# Substitutions at a nanobody interface with a Pseudomonas zinc-finger domain

A surface that mixes aromatic rings with charged side chains and polar loops poses a double problem: a binder has to cover the rings while replacing the hydrogen bonds that nearby polar groups would otherwise make with water. The site considered here, on a Pseudomonas transcription factor zinc-finger domain-containing protein, was such a surface. All structures and outcomes below were predicted by computation, and none was measured experimentally.

Target sequence, possibly one domain of the protein: MACLICGATAIELLSAGHFVEMDCPECGYYGIPKELVDEISIREQKLHVERTRAYLAMRAENKQSPWITPVDINIHQLFVITPV

Starting nanobody: EVQLVESGGGLVQPGGSLRLSCAASGFTFSNYMMGWFRQAPGQEREFVALILPGNDYTDYEDSAKGRFTISRDNAKNTVYLQMNSLKPEDTGVYFCAADSSGRTGVDAWDYWGQGTQVTVSS

Here is the predicted structure of the unmutated complex.
């Protein structure tokens, strides 16, 4: 499976709910809601590699689940921003 | 050392409501993902709802969406499941679970409560 952040080969883990859970050798473990994955694909959005890795590292430092939700994307500006 | 103690189960008619509580101790509650699973006789334990630490993002199994609400109170180390519009299919033993890794697969959860029985019958 391709990592949703950096595109490297990663392992998808079992999920109980409506999440994609990935273990990426470059980005580490993370979860992301399936609805958000679908929206990212449909709208051709991209997660910013270095900002997203920094966000996940911050969550791990704080001993919090390393998940990427719509609120987190907005707060931490995790999408690549293309100037108009 | 770690304890998860469920309460609030009971017998209720279809269309009724119950509020489950799960009191936690022995770990830093605010850092843990909390969840509810249920198990009917002869069935595997099934995901019902979860709530993430920090941002309180929630997810529900399909049949619970719109009827059940998971919430948490970090000051009381307690997670709740408000169950409305109950159906006979909701009958089962409801388990509280806690996990620090963020993995949600049933085998990944660190701690489990003893369960509380919910019976929905006319």
């Amino acid at each position: 499976m391709a990592c949703l952040i950096c595109g490297a080969t990663a392992i998808e883990l079992l999920s109980a709910g409506h999440f994609v859970e990935m273990d990426c050798p470059e980005c580490g473990y993370y979860g992301i809601p399936k609805e958000l994955v679908d929206e990212i694909s449909i709208r051709e959005q991209k997660l910013h590699v270095e900002r997203t890795r920094a966000y996940l590292a911050m969550r791990a430092e704080n001993k919090q689940s390393p998940w990427i939700t719509p609120v987190d994307i907005n707060i931490h500006q995790l999408f690549v921003i293309t100037p108009v | 050392e770690v304890q998860l103690v469920e309460s609030g189960g009971g017998l209720v008619q279809p269309g009724g409501s119950l509020r489950l509580s799960c009191a936690a101790s022995g770990f830093t509650f605010s850092n843990y993902m909390m969840g509810w699973f249920r198990q009917a006789p002869g069935q595997e334990r099934e995901f019902v709802a979860l709530i993430l630490p920090g941002n309180d993002y929630t997810d529900y199994e399909d049949s619970a969406k719109g009827r059940f609400t998971i919430s948490r109170d970090n000051a009381k180390n307690t997670v709740y499941l408000q169950m409305n519009s109950l159906k006979p299919e909701d009958t089962g033993v409801y388990f509280c679970a806690a996990d620090s890794s963020g993995r949600t697969g049933v085998d990944a959860w660190d701690y489990w409560g003893q369960g509380t029985q919910v019976t929905v019958s006319s």

Residues are numbered sequentially along each chain, not by an antibody scheme. In the starting model, the binder's CDR2 loop placed L50 and Y57 against target F19, and L52 against target W67. Binder D59, Y60 and D62 hydrogen-bonded to target H18, and framework residue F47 rested on target A16 and G17. The CDR3 loop lay across target E21 and Y29. Each trial modified the best design so far, called the reference, and was compared with it.

## CDR2 and CDR3 over the target strands and their surroundings

Trial 1 combined Y57L in CDR2 with R103N in CDR3. Binder Y57 had rested on target F19, P33 and T69, while R103 lay against target L13 and Y29 and hydrogen-bonded to Y29 through its backbone. The variant ranked far worse and was dropped. It could not be placed reliably on the target. Both replacements were shorter and may have left nonpolar surface uncovered, but their effects could not be separated.

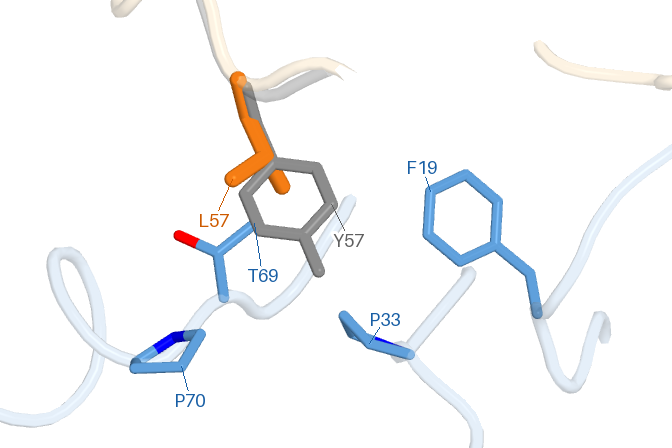
Y57L, with the variant laid onto the earlier pose, showing the old side chain in gray, the new one in orange and target F19, P33, T69 and P70 in blue. Dashes in these pictures mark polar contacts in a single prediction; some don't hold up in repeat predictions, and the text doesn't count them.

Trial 2 introduced L52M and T104R. Binder L52 had touched target W67. T104, in CDR3, had hydrogen-bonded to target S15, E21 and the A16 backbone while fitting against A16, E21 and W67. The pair was predicted to impair binding severely and was discarded. No dependable binding geometry emerged. Arginine may have been too long for a space suited to threonine, although L52M could also have contributed.

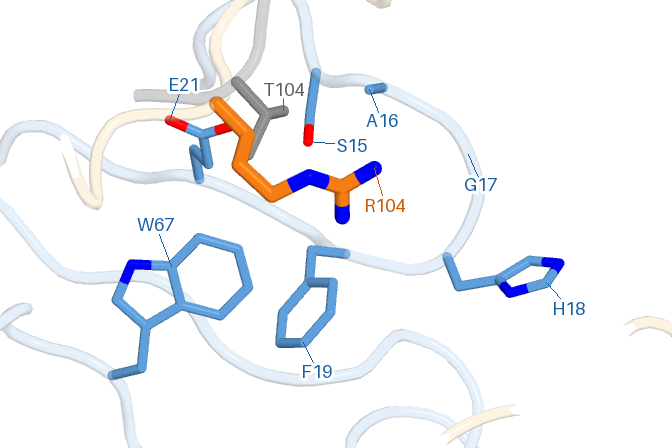
T104R among target S15, A16, G17, H18, F19, E21 and W67.

Trial 3 made the single CDR2 substitution N55S, where the asparagine had hydrogen-bonded to target D72. The ranking was essentially unchanged, and the starting design remained the reference. Serine lost that bond and only grazed target T69, which suggested that the bond was worth little.

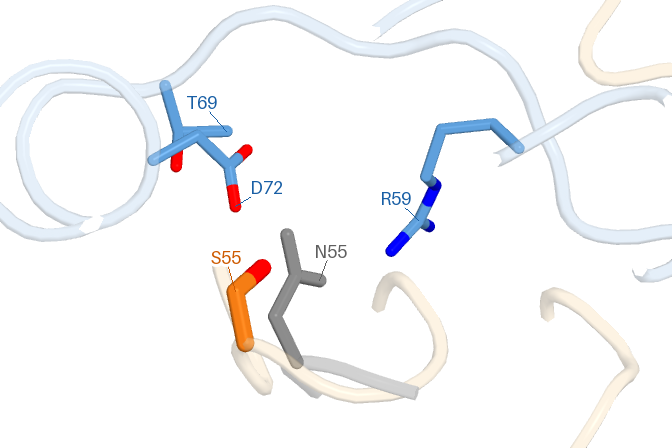
N55S beside target R59, T69 and D72.

Trial 4 paired N55Y with T104H, altering both the binder's contact with target D72 and its polar network around target S15, A16 and E21. The variant was far inferior by the score and was not kept. Its position on the target was too uncertain for contacts to be assigned. Crowding at binder position 104 would fit both this result and trial 2, but the tyrosine was an equally untested source of bulk.

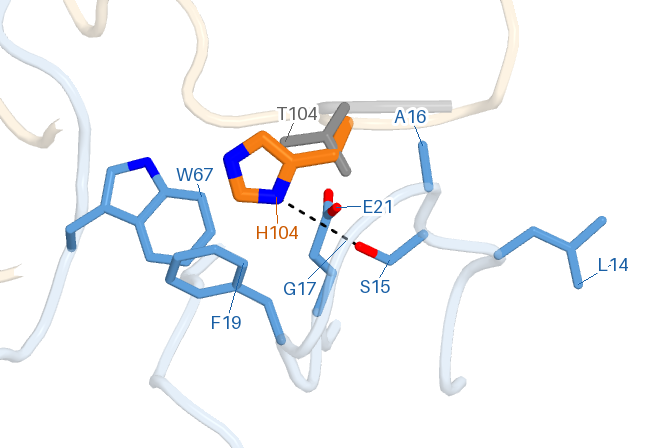
T104H with target L14, S15, A16, G17, F19, E21 and W67.

## Around the target's K63–S65 loop

Trial 5 combined P53D in CDR2 with S101R in CDR3. Binder P53 had leaned on target S65, and S101 had only skimmed target Y29 and P66. The variant ranked better and became the reference. D53 formed a salt bridge with target R59 and hydrogen-bonded to the side chain and backbone of S65, whereas R101 made only marginal contact. The carboxylate offered the likelier explanation, though it was not tested alone. The gain came despite lost backbone hydrogen bonds from binder G102 to target W67 and from binder R103 to target Y29, and lost packing of T104 on target A16.

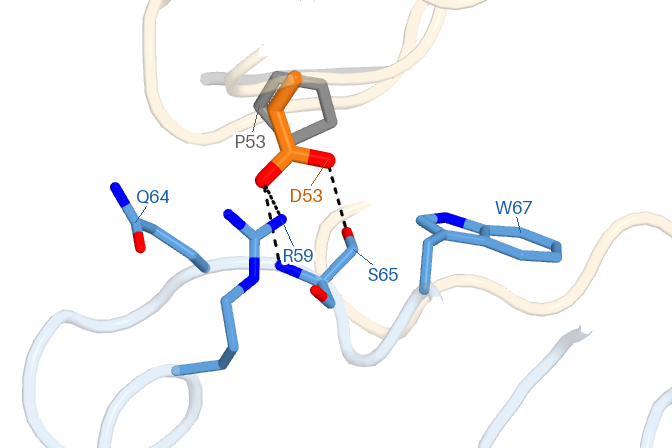
P53D with target R59, Q64, S65 and W67.

Trial 6 made two CDR3 substitutions, S100N and G105R. Binder S100 had scarcely reached target S65, and G105 had only brushed target L14 and A16. The pair was predicted to improve binding, and both were carried forward. N100 hydrogen-bonded to the backbone of target K63 and, through its own backbone, to S65, while R105 lay against target L14. Elsewhere, binder N31 engaged target Q64 and N55 settled against target V71, although R103 left target L13. Turning marginal positions into real contacts probably helped, with neither substitution isolated as the cause.

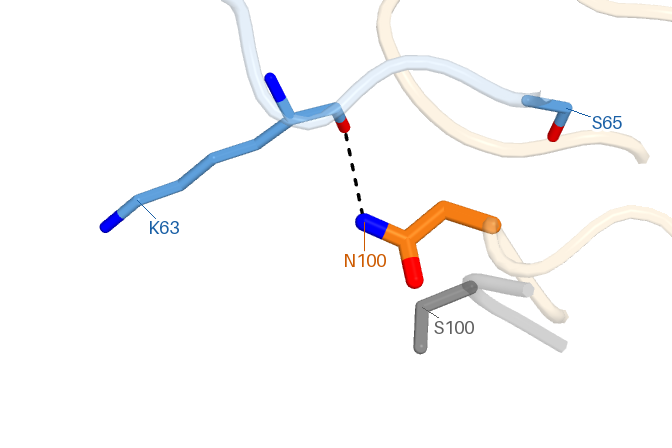
S100N beside target K63 and S65.

Trial 7 introduced Y57F and N100R. Binder Y57 had covered target F19, P33 and T69, and N100 had bonded to target K63 and S65. The variant ranked worse, so the reference stood. F57 preserved the ring contacts and added target P70. R100 kept the backbone bond to S65 but merely rested against K63, and binder N31 lost its hold on target Q64. Weaker hydrogen bonding along this loop was a plausible cause, although a cost from removing the tyrosine hydroxyl could not be excluded.

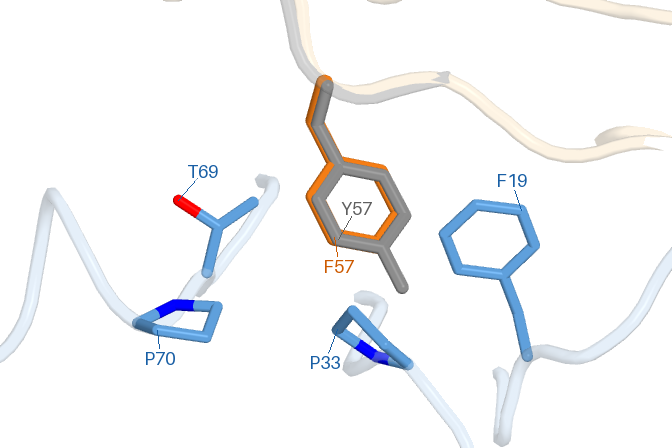
Y57F against target F19, P33, T69 and P70.

## The target's aromatic residues and the V71–D72 edge

Trial 8 tested N55T alone. In the reference, binder N55 had hydrogen-bonded to target T69 and D72 and touched V71. The variant ranked about level and was not adopted. Threonine retained only the V71 contact, while a hydrogen bond to target Y29 passed from the backbone of binder G102 to R103. As with serine, the asparagine's bonds seemed dispensable, perhaps because water could replace them.

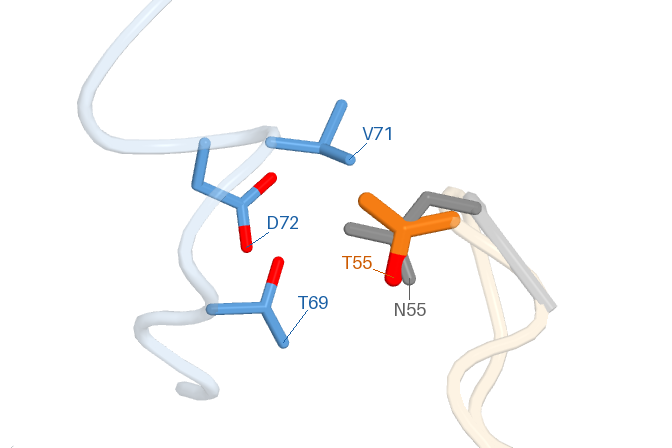
N55T with target T69, V71 and D72.

Trial 9 changed CDR1 through N31T and M33T. Binder N31 had hydrogen-bonded to target Q64 and the N62 backbone, and M33 had lain against target W67. The variant was far inferior by the score and was set aside. T31 only skimmed target N62 through S65, and T33 exchanged packing on W67 for a hydrogen bond. Binder L52 gained contact with target F19, but contacts with target V71, Y29 and E21 were lost. Threonine was probably too short to reproduce one or both of the original roles.

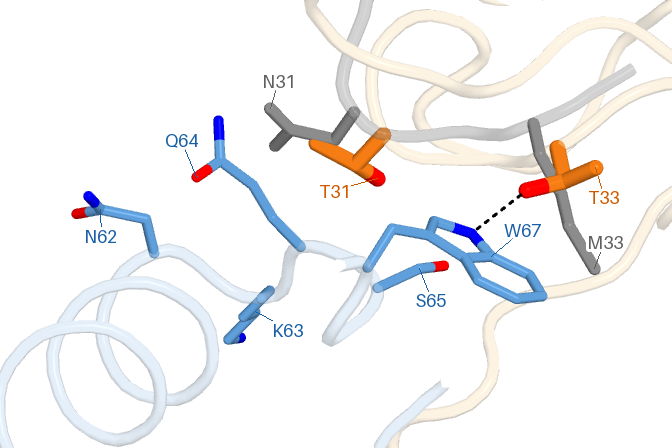
N31T and M33T with target N62, K63, Q64, S65 and W67.

Trial 10 replaced two CDR3 arginines through R101Y and R103H. Binder R101 had lightly touched target Y29, S65 and P66, and R103 had rested on Y29. The pair was predicted to impair binding greatly, and both arginines stayed. The new rings made much the same contacts, and binder L52 additionally reached target F19, so the contacts did not explain the result.

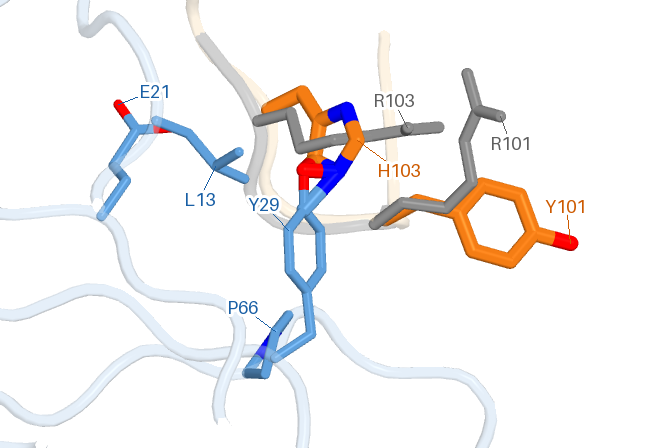
R103H and R101Y near target L13, E21, Y29 and P66.

Trial 11 combined M33N with N55T. Binder M33 had contacted target W67, and N55 had engaged target T69, V71 and D72. The variant ranked far worse and was discarded. N33 hydrogen-bonded to target S65 instead of covering W67, T55 kept only V71, and binder T104 gained packing on target A16 and F19. Because N55T alone had been neutral, M33N was the likely cause. Together with trial 9, this suggested that a polar bond could not replace methionine's nonpolar contact with the indole ring.

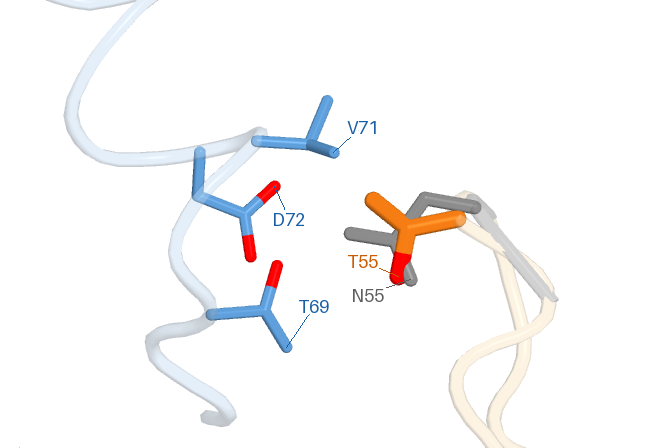
N55T beside target T69, V71 and D72.

Trial 12 made the CDR2 substitution L50I, where leucine had sat against target F19. The variant was superior by the score and became the reference. Isoleucine touched the same ring, and no other contact changed. Its branching closer to the backbone may have improved the fit or steadied the local strand, but the contacts alone gave no reason.

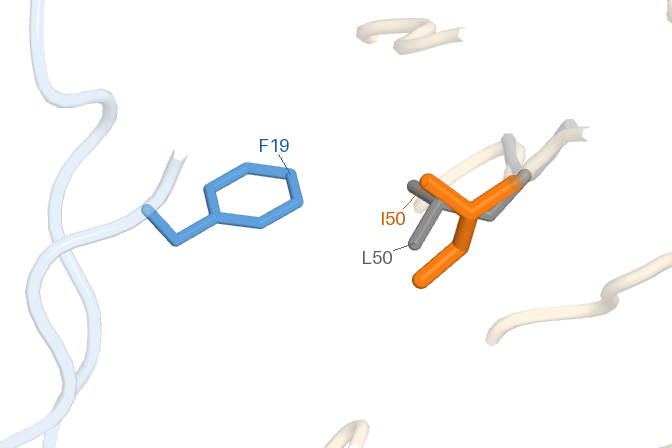
L50I against target F19.

Trial 13 paired N55T with D99L in CDR3. Binder N55 had contacted target T69, V71 and D72, whereas D99 had hardly touched target S65. The variant ranked far worse and was not retained. L99 remained marginal, and T55 kept only V71. Binder N31 lost its contacts with target N62 and Q64, while new ones joined binder D53, Y57 and R101 to target W67, P70 and E21, respectively. The earlier neutrality of N55T pointed to D99L, perhaps because the aspartate helped to organize the binder's own loops.

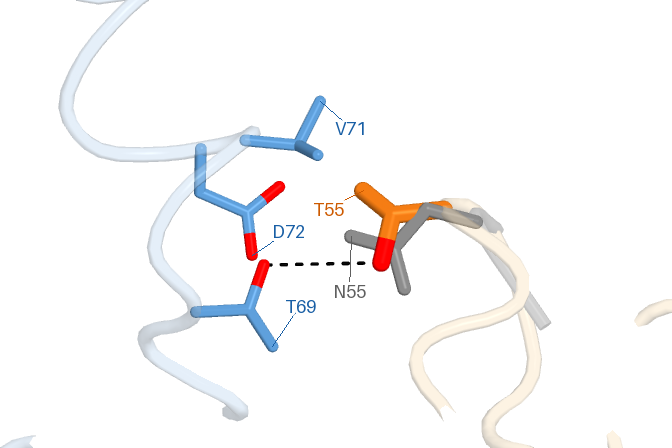
N55T near target T69, V71 and D72.

Trial 14 applied N55T alone to the reference containing I50, where asparagine still bonded to target T69 and D72 and touched V71. Predicted binding was about the same, and N55 stayed. Threonine kept the T69 bond and the V71 contact but lost D72. This strengthened the inference that the penalty in trial 13 depended on D99L.

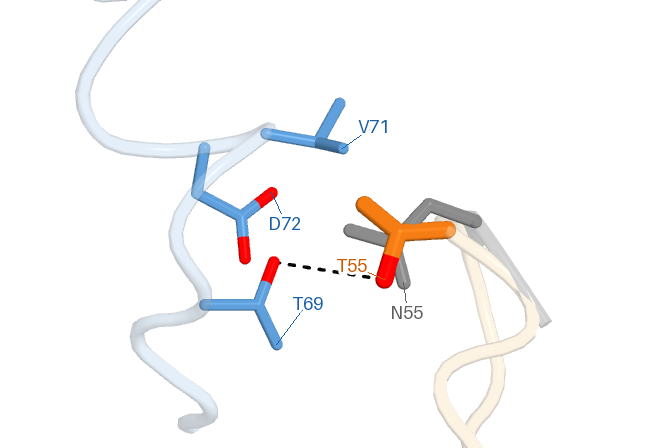
N55T alongside target T69, V71 and D72.

Trial 15 introduced L52R and N55Y in CDR2. Binder L52 had rested on target W67, and N55 had met target T69, V71 and D72. The pair was predicted to impair binding severely and was dropped. R52 still touched W67, bonded to its backbone and formed a salt bridge with target D72, but it also approached the positive charge of target R59. The new tyrosine made only glancing contacts, and hydrogen bonds to target N62, S65 and S15 disappeared, despite some gains at W67 and K63. Charge repulsion, added bulk or both may have outweighed the salt bridge.

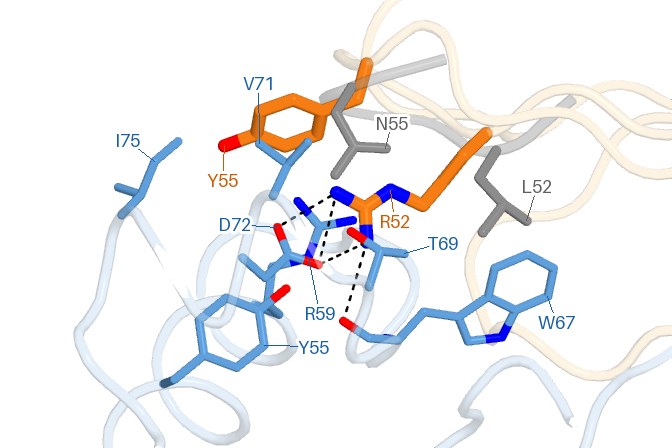
Binder L52R and N55Y with the target's own Y55, R59, W67, T69, V71, D72 and I75.

## The flank and center of CDR3

Trial 16 made A108K at a binder position that had no persistent contact with the target. The variant was comparable by the score, and alanine was retained. Lysine found no lasting partner either, consistent with a position outside the interface.

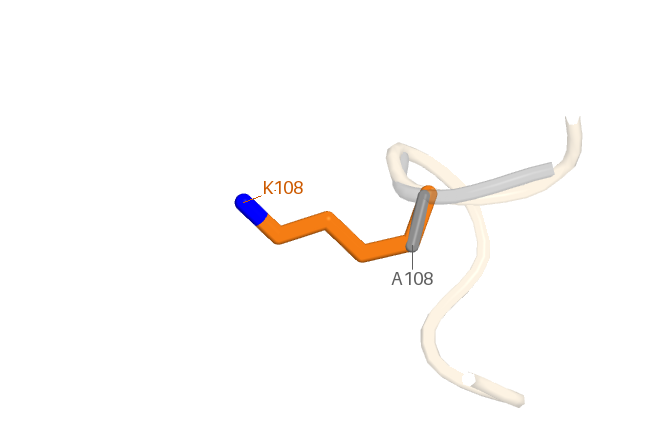
A108K, with no target residue close enough to be drawn.

Trial 17 combined G102H with T104K. Binder G102 had brushed target E21, S65, P66 and W67, while T104 had bonded to target S15, A16 and E21 and touched W67. The variant ranked far worse, leaving the reference unchanged. H102 made no stable contact, and K104 instead met target Y29 and formed a salt bridge with target D23. Binder R101 gained contacts with target E21, Y29 and P66, but N100, R103 and R105 lost contacts with target S65, Y29 and L14, respectively. One or both larger side chains had probably forced CDR3 into a different arrangement.

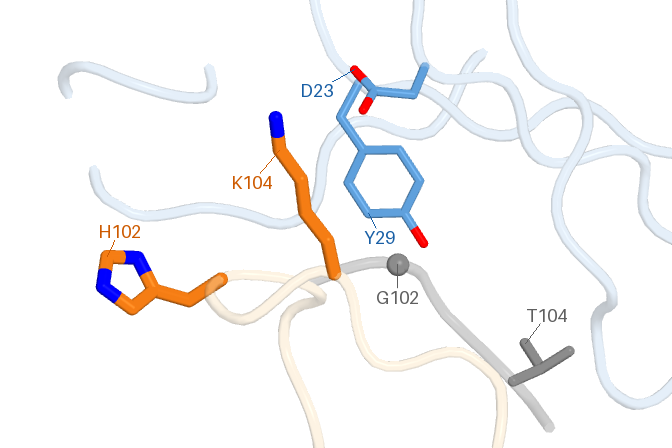
T104K and G102H with target D23 and Y29, the old binder laid onto the new pose.

## The interface as a whole

The best design was the one from trial 12, carrying L50I, P53D, S100N, S101R and G105R. It ranked far better than the starting nanobody, and its interface was predicted with confidence.

Final sequence: EVQLVESGGGLVQPGGSLRLSCAASGFTFSNYMMGWFRQAPGQEREFVAIILDGNDYTDYEDSAKGRFTISRDNAKNTVYLQMNSLKPEDTGVYFCAADNRGRTRVDAWDYWGQGTQVTVSS

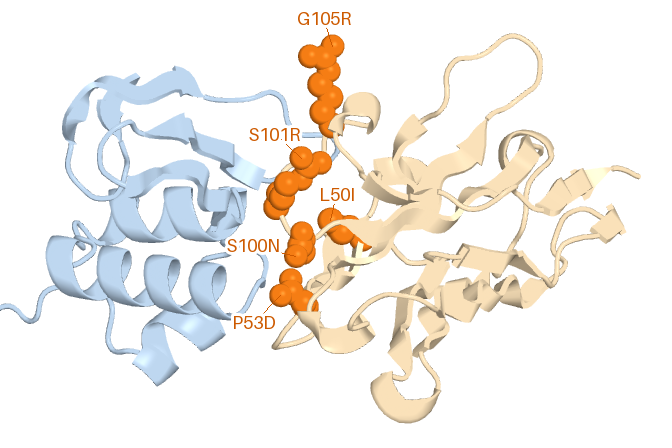
The whole final complex, with the target in pale blue, the binder in pale orange and the side chains that differ from the start as orange spheres.

The predictions favored nonpolar cover for the target's rings: binder I50 and an aromatic residue at 57 on target F19, and binder M33 and L52 on target W67. Around these, they favored compact polar side chains matched to the target's polar groups, with binder D53 at target R59 and S65, N100 at the target K63 backbone, N31 at target N62 and Q64, and T104 at target S15, A16 and E21. The preferred designs also carried arginines at 101, 103 and 105, the latter two against target Y29 and L14, and kept D99 despite its minimal contact. Most of these preferences came from paired substitutions, and the contacts made by binder F47, D59, Y60 and D62 around target A16 to H18 were never varied.

Serine or threonine at binder position 55 and lysine at 108 were tolerated without benefit. The predictions argued against short polar residues at 33, leucine at 99, and combinations that put bulky residues at 104 or a positive charge at 52, near target R59. New salt bridges did not rescue variants that gave up established hydrogen bonds and packing.